User: A binder for this lipoyl-binding domain-containing protein from Paucilactobacillus has to satisfy the backbone hydrogen bonds of a strand edge while covering a greasy patch bordered by charges. Which side chains suit that mix?

The target is: MNTKQINALITQLKKIDFSHARIKIDDFELEIDRDGHQQSTELGVEFISSPMIGIFHQNQQPVMVGESVESATVLGQIESMKLYNELLAGFNGQVKKVLVNDGDAVEFGQNLFEIELNEDIAE

The starting minibinder, 91 residues long, is: SEFMFALQILMVLLEIAKRFPEINMNFDIVIKPKTADVEVWLAVPGGEPSLVNAIWDEDDGESVLEFLQRLKRELKKTAREVLREAAKANQ

Structure prediction before any mutation:
Amino acid sequence: MNTKQINALITQLKKIDFSHARIKIDDFELEIDRDGHQQSTELGVEFISSPMIGIFHQNQQPVMVGESVESATVLGQIESMKLYNELLAGFNGQVKKVLVNDGDAVEFGQNLFEIELNEDIAE
Amino acid sequence: SEFMFALQILMVLLEIAKRFPEINMNFDIVIKPKTADVEVWLAVPGGEPSLVNAIWDEDDGESVLEFLQRLKRELKKTAREVLREAAKANQ
Repeated sequence: MNTKQINALITQLKKIDFSHARIKIDDFELEIDRDGHQQSTELGVEFISSPMIGIFHQNQQPVMVGESVESATVLGQIESMKLYNELLAGFNGQVKKVLVNDGDAVEFGQNLFEIELNEDIAE
Repeated sequence: SEFMFALQILMVLLEIAKRFPEINMNFDIVIKPKTADVEVWLAVPGGEPSLVNAIWDEDDGESVLEFLQRLKRELKKTAREVLREAAKANQ
């Protein structure tokens, strides 16, 4: 498994609400335990980071500052290794900042969106 | 490839997670050259988990696409059952 393939797996895994996940492909094994929500935020703000090196692609209707989003809202896509990976908000909230433009090259861990969490809504 | 198969399985799980945001999923995916063993535990927070176990075996004649459709169908069914039970517990 190369770094691009591993990052593609991690990208999808981050989008799913799990406590335990294990993926074994032949001799490669990835096991993740999630306690305490490793993507910590301060003051109810969450960053949406790129899970891989690639090219960011906007939606047909680009997500704008002030727009309300839900956990399953698609913010755009990252193209890497001829794969298109949906970039989900992962949280309910409002877009506070858009840090990336259509067609931009992005790096692993680069912040692309800043979401202000909406704690008044149960889900 | 086995890597692509793993991504396809994860995309099915993600589709279920998007459709049923109330449900937590824990899972174990083991992929070998001719088989895949997918175990998914679905629960609401504080609820009893329900298991979906789907096995793909190349020798059974089921295509990868047919398996992914079956996995999705089974996950949707179990997710709805989990939510139905959770709704009863809140009455």

Advisor: All structures and binding outcomes here are computed predictions, not measurements. The binder's first strand pairs with the target backbone between Asp17 and Asp26, while its first helix covers the target's Leu9, Leu13, Ile16 and Ile23. Each round is built on the best design so far and compared with it.

User: Would F27I tighten or loosen the grip on the target?

Advisor: Tighten it, the prediction says, so it is carried forward. On the binder's strand, Phe27 lies against the target's Leu13, Ile16, Phe18 and Ala21. Isoleucine touches only Ile16 and Ala21 but keeps the backbone hydrogen bonds to His20 and Arg22. Its branched side chain, well suited to strands, may fit more comfortably than the ring.

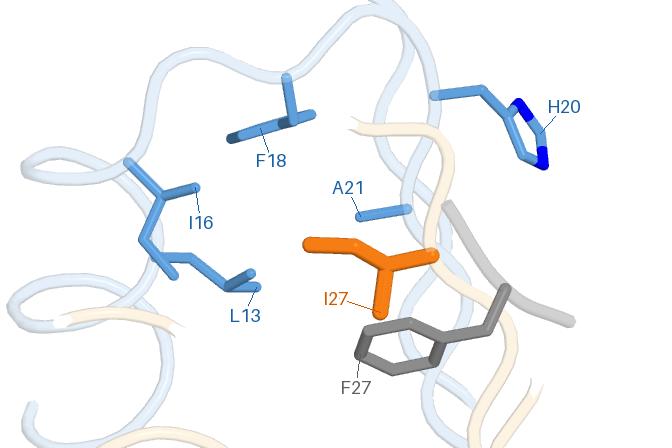
F27I, with the old side chain gray, the new one orange, and target residues Leu13, Ile16, Phe18, His20 and Ala21 blue. These views use one predicted model apiece and draw its polar contacts as dashes; a bond that most other predictions lack is treated as absent in the text.

User: Does the F3N/D28W variant bind more tightly than the best design so far?

Advisor: No, predicted binding is far weaker. Before the change, the binder's helix residue Phe3 covers target Met1, Gln5, Leu9 and Phe108, and its strand residue Asp28 forms a salt bridge with target Arg22. The variant cannot be placed reliably, and neither replacement can be blamed alone.

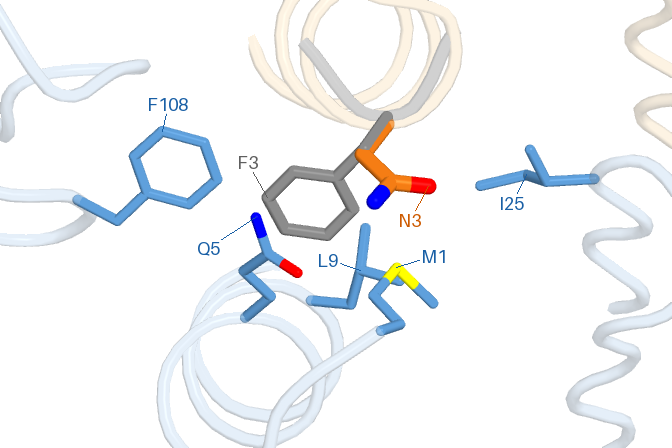
F3N, laid onto the earlier design's pose, near target Met1, Gln5, Leu9 and Phe108.

User: Good or bad for binding: L7M/N26T?

Advisor: Neither, as modelled, so both are left behind. On the binder's helix, Met7 keeps leucine's contact with target Leu9 and trades Phe108 for Ala8 and Gln12. On the strand, Thr26 rests against target His20, whose backbone the asparagine had hydrogen-bonded. These exchanges may roughly cancel.

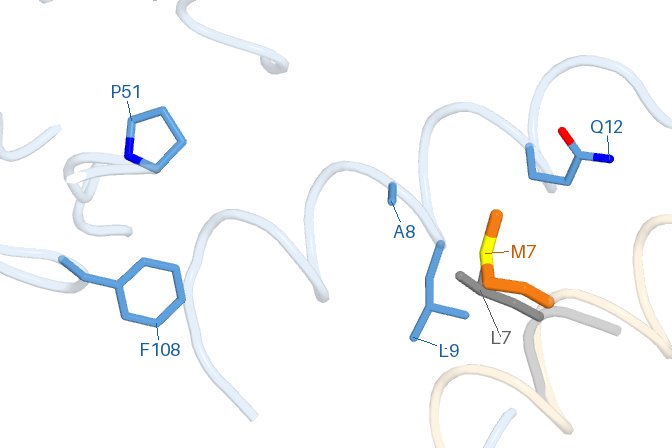
L7M beside target Ala8, Leu9, Gln12 and Phe108.

User: Would A17M strengthen or weaken the hold?

Advisor: Weaken it, by the prediction. The binder's helix residue Ala17 touches target Ile16, and methionine reaches Asp17 as well. Elsewhere, binder Leu10 exchanges target Leu9 for Ile16, and binder Met11 leaves Pro51. A long nonpolar chain may sit poorly at this acidic border.

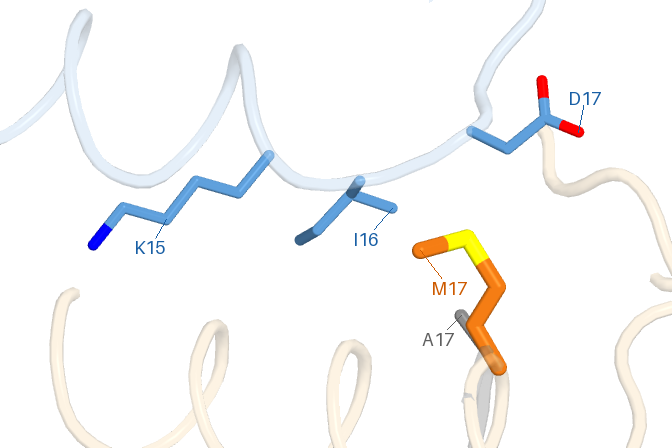
A17M near target Lys15, Ile16 and Asp17, with the old binder laid onto the new pose.

User: Does A17E bind more tightly than the best design so far?

Advisor: No, computed binding is essentially unchanged, and alanine stays. Glutamate gives up the contact with target Ile16 and forms a hydrogen bond to the backbone of target Asp17. It also brings two negative charges together, which plausibly offsets the new bond.

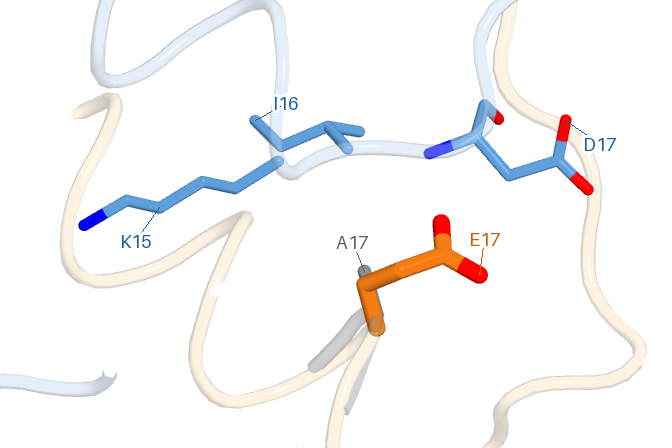
A17E near target Lys15, Ile16 and Asp17, with the old binder overlaid on the new pose.

User: Is L14E good or bad for binding?

Advisor: Good, in the prediction, and it joins F27I. The binder's helix residue Leu14 lies against target Lys15 and Ile16, whereas glutamate stays against Lys15 and hydrogen-bonds to Gln12. The binder shifts, bringing its Met25 and Ile27 onto target Phe18 while its helix leaves Phe108 and Pro51. A polar tip probably suits this rim, although the shift may contribute too.

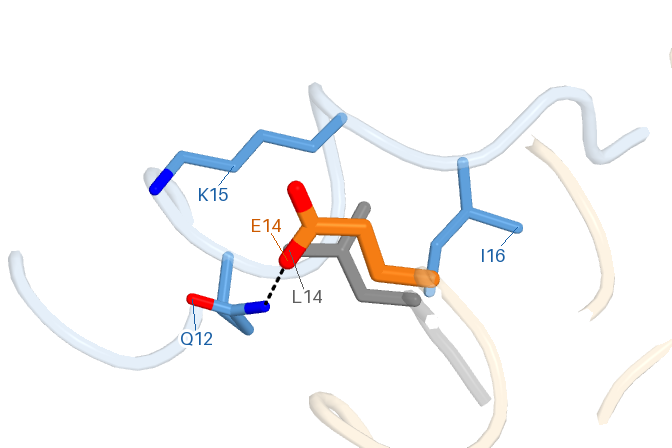
L14E beside target Gln12, Lys15 and Ile16.

User: Would I27V/D28E tighten or loosen the grip?

Advisor: It is predicted to loosen it greatly. Binder Val27 keeps the backbone pairing and the contact with target Ala21, but both it and binder Met25 lose target Phe18. Glu28 preserves the salt bridge to target Arg22. Lost hydrophobic packing is a reasonable suspect, though neither replacement is tested alone.

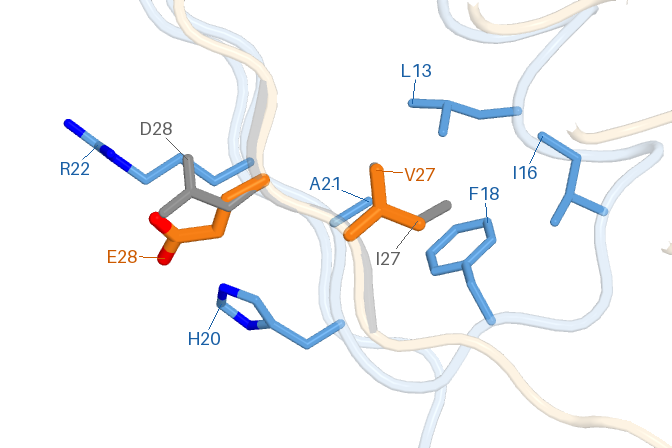
I27V/D28E with target residues including Phe18, Ala21 and Arg22.

User: Is the D28Y variant a tighter binder than the best design so far?

Advisor: No, its expected binding is about the same, so Asp28 remains in the binder. Tyrosine gives up the salt bridge to target Arg22 and lies against both His20 and Arg22. Aromatic rings often associate with such side chains, which may compensate for the lost charge pair.

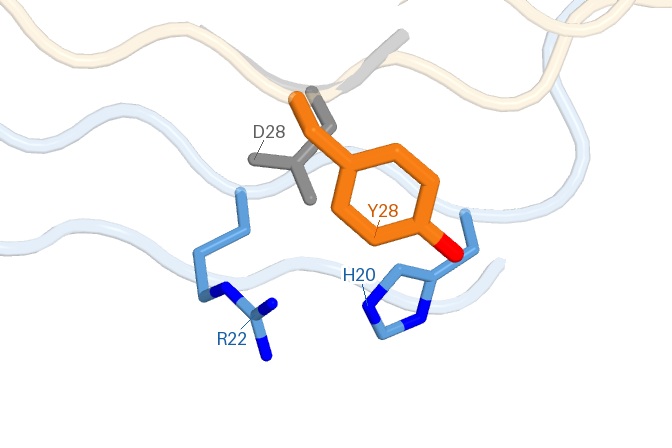
D28Y beside target His20 and Arg22.

User: Good or bad for binding: E2K/V30K?

Advisor: Neither good nor bad in the model, and the pair is not kept. On the binder's helix, Lys2 turns a like-charge approach to target Asp26 into a salt bridge. On the strand, Val30 rests against target Lys24, which Lys30 hardly reaches. A gain could be masking a loss, or both could matter little.

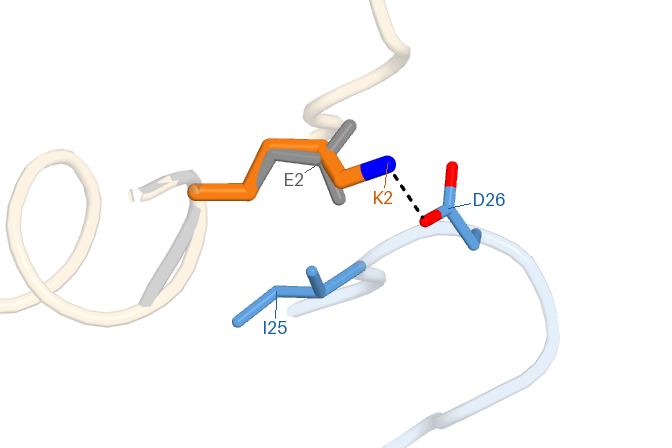
E2K near target Ile25 and Asp26, with the old binder laid onto the new pose.

User: Would L7F/K32L make the grip tighter or looser?

Advisor: Likely neither, as predicted, so the design stays as it is. Binder Phe7 retains leucine's contacts with target Ala8 and Gln12 but loses Leu9, so the larger ring finds no new partner. Strand position 32 only grazes target Asp26 with either side chain.

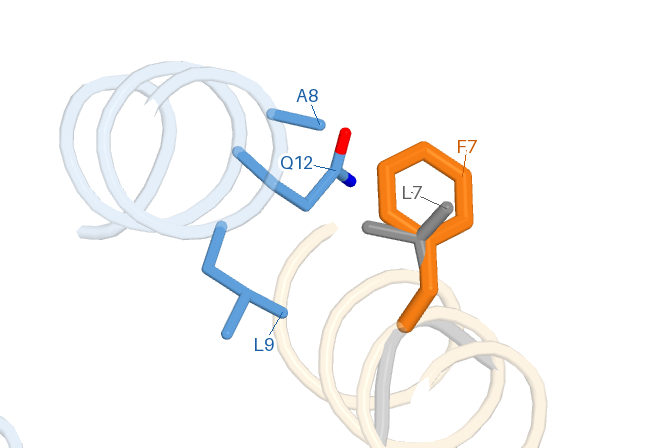
L7F beside target Ala8, Leu9 and Gln12.

User: Does M11K bind more tightly than the best design so far?

Advisor: No, modelled binding is essentially the same, and methionine stays. Either residue at this binder helix position merely brushes target Gln12, so the added charge seems to have little to act on.

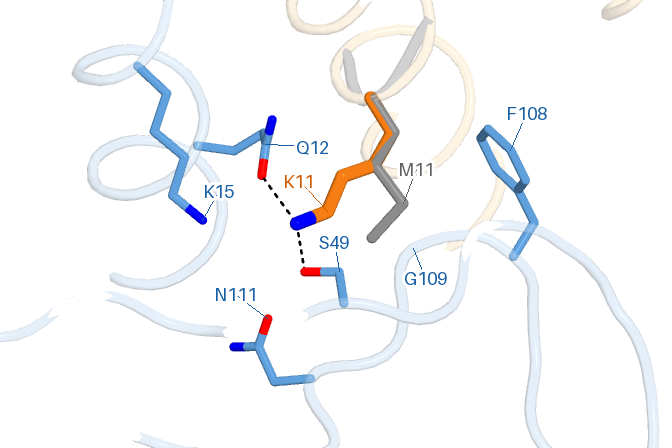
M11K with target residues including Gln12, Lys15 and Phe108, the old binder overlaid on the new pose.

User: Is F3L/A6E good or bad for binding?

Advisor: Bad, according to the prediction. Binder Phe3 covers target Met1, Gln5, Ala8 and Leu9, while leucine finds no lasting partner. One helical turn along, Ala6 touches target Ile25, and glutamate adds Leu9 as the binder shifts. Placing a charge between those nonpolar side chains may be costly, but that cannot be separated from the loss at position 3.

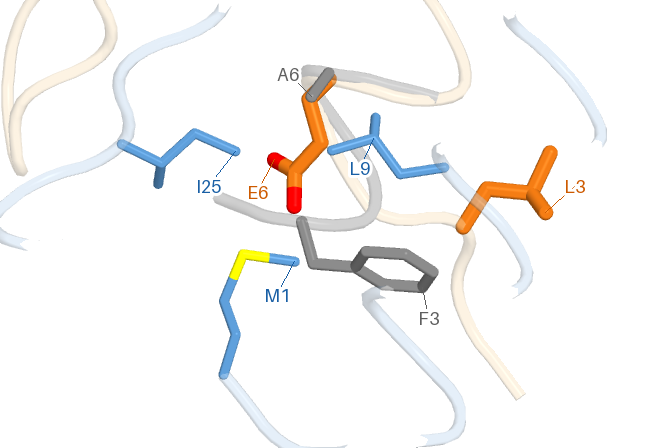
F3L/A6E near target Met1, Leu9 and Ile25, with the old binder laid onto the new pose.

User: Would L13F/E14Q tighten or loosen the hold?

Advisor: Loosen it, as computed. Binder helix position 13 touches target Ile16 either way. Gln14 stays against target Lys15 but lacks glutamate's hydrogen bond to Gln12. The binder also moves, and its Met25 and Ile27 leave target Phe18. The bulkier ring, the missing bond or both could be responsible.

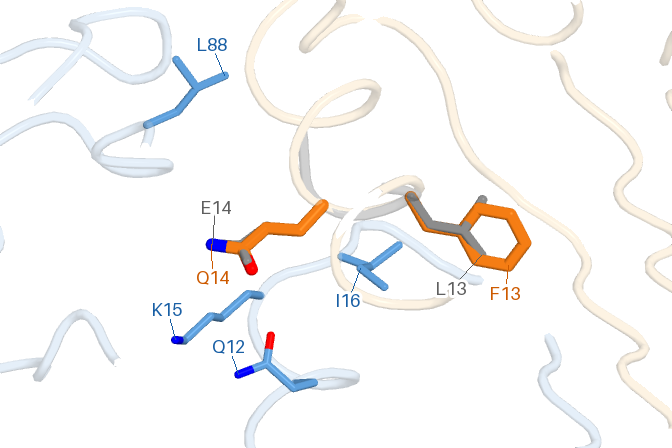
L13F/E14Q near target Gln12, Lys15, Ile16 and Leu88, with the old binder overlaid on the new pose.

User: Does the I23H variant bind more tightly than the best design so far?

Advisor: No, it is expected to bind far more weakly. Ile23 sits in a binder loop and scarcely meets target Asp17, and the histidine variant has no dependable position on the target. The contacts don't explain this result; perhaps isoleucine supports the binder's own fold.

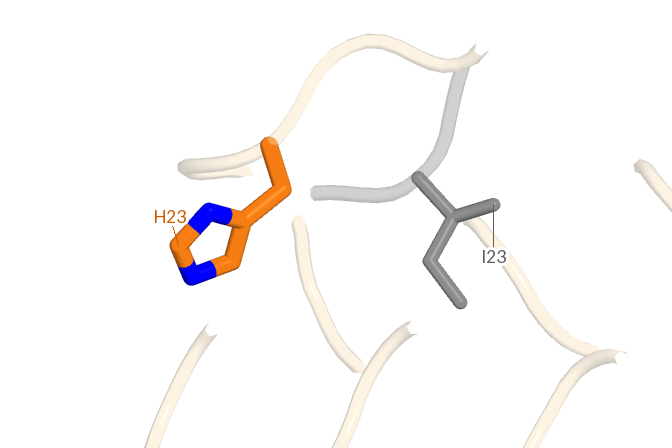
I23H, laid onto the earlier design's pose, with no target residue close enough to draw.

User: Good or bad for binding: L10W/V30D?

Advisor: Very bad, in the prediction. The binder's helix residue Leu10 nestles among target Leu9, Gln12, Leu13 and Ile23, and its Val30 lies against target Lys24. The variant yields no trustworthy complex. Tryptophan may overfill that space, and aspartate is generally poor in strands, so either could do the damage.

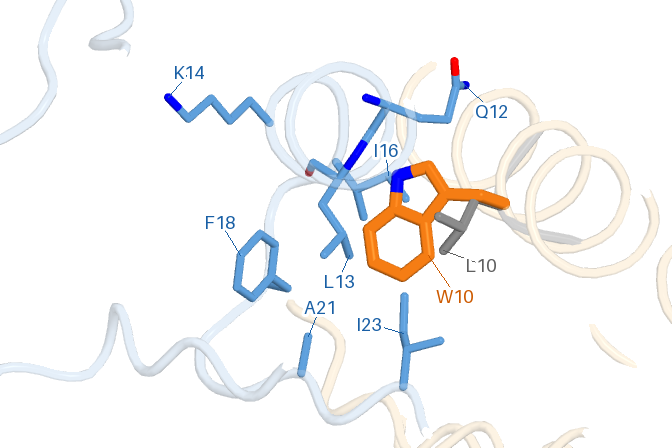
L10W, laid onto the earlier design's pose, near target Gln12, Leu13, Ile16 and Ile23.

User: Would F3T/A17S tighten or loosen the grip?

Advisor: Tighten it, as modelled, and both are carried forward. Binder Thr3 keeps target Met1 and Gln5 while releasing Ala8 and Leu9. Ser17 retains alanine's contact with target Ile16 and adds a hydrogen bond to the backbone of Asp17. Serine may offer the bond that glutamate made there without its repulsion, but the credit belongs to the pair.

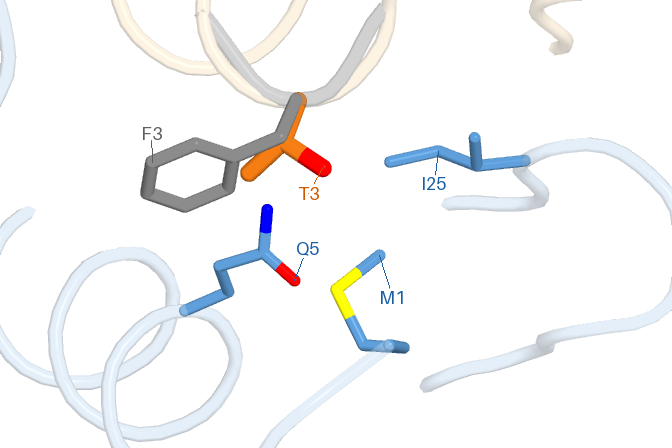
F3T near target Met1, Gln5 and Ile25, with the old binder laid onto the new pose.

User: Which design ranks best overall?

Advisor: The one carrying F3T/L14E/A17S/F27I. Its predicted binding is far better than the starting design's, and its interface is modelled with confidence.

Its sequence is: SETMFALQILMVLEEISKRFPEINMNIDIVIKPKTADVEVWLAVPGGEPSLVNAIWDEDDGESVLEFLQRLKRELKKTAREVLREAAKANQ

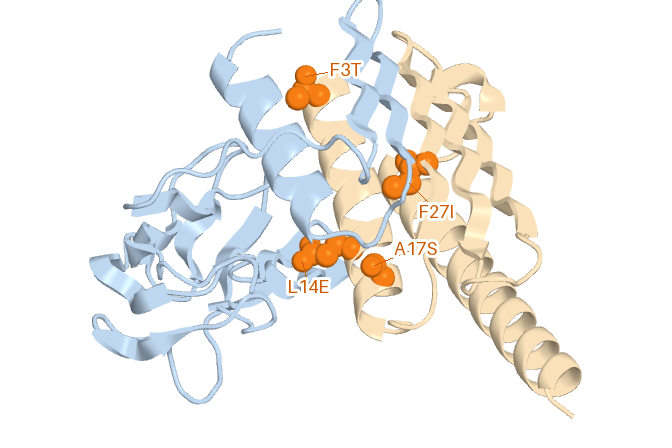
The whole final complex, with the target pale blue, the binder pale orange, and side chains that differ from the start as orange spheres.

User: What does this target want from a binder?

Advisor: The predictions favor a strand whose positions 25, 27, 29 and 31 pair with the target backbone, with hydrophobic side chains alongside. Binder Met25 and Ile27 cover target Phe18, and Leu10 sits against target Leu13, Ile16 and Ile23. At position 27, isoleucine ranks above phenylalanine. The second helix adds Leu65 and Gln69 against target Leu83, though neither is varied.

At the rim, they favor polar groups with partners: binder Glu14 bonding to target Gln12, and Ser17 bonding to the target's Asp17 backbone, the serine judged only together with Thr3. Position 28 can meet target Arg22 with either aspartate or tyrosine.

They disfavor methionine at binder position 17 and histidine at 23. Paired replacements suggest, less firmly, avoiding a charge at 6, a bulky ring at 10, and changes that pull both Met25 and Ile27 away from the target's Phe18.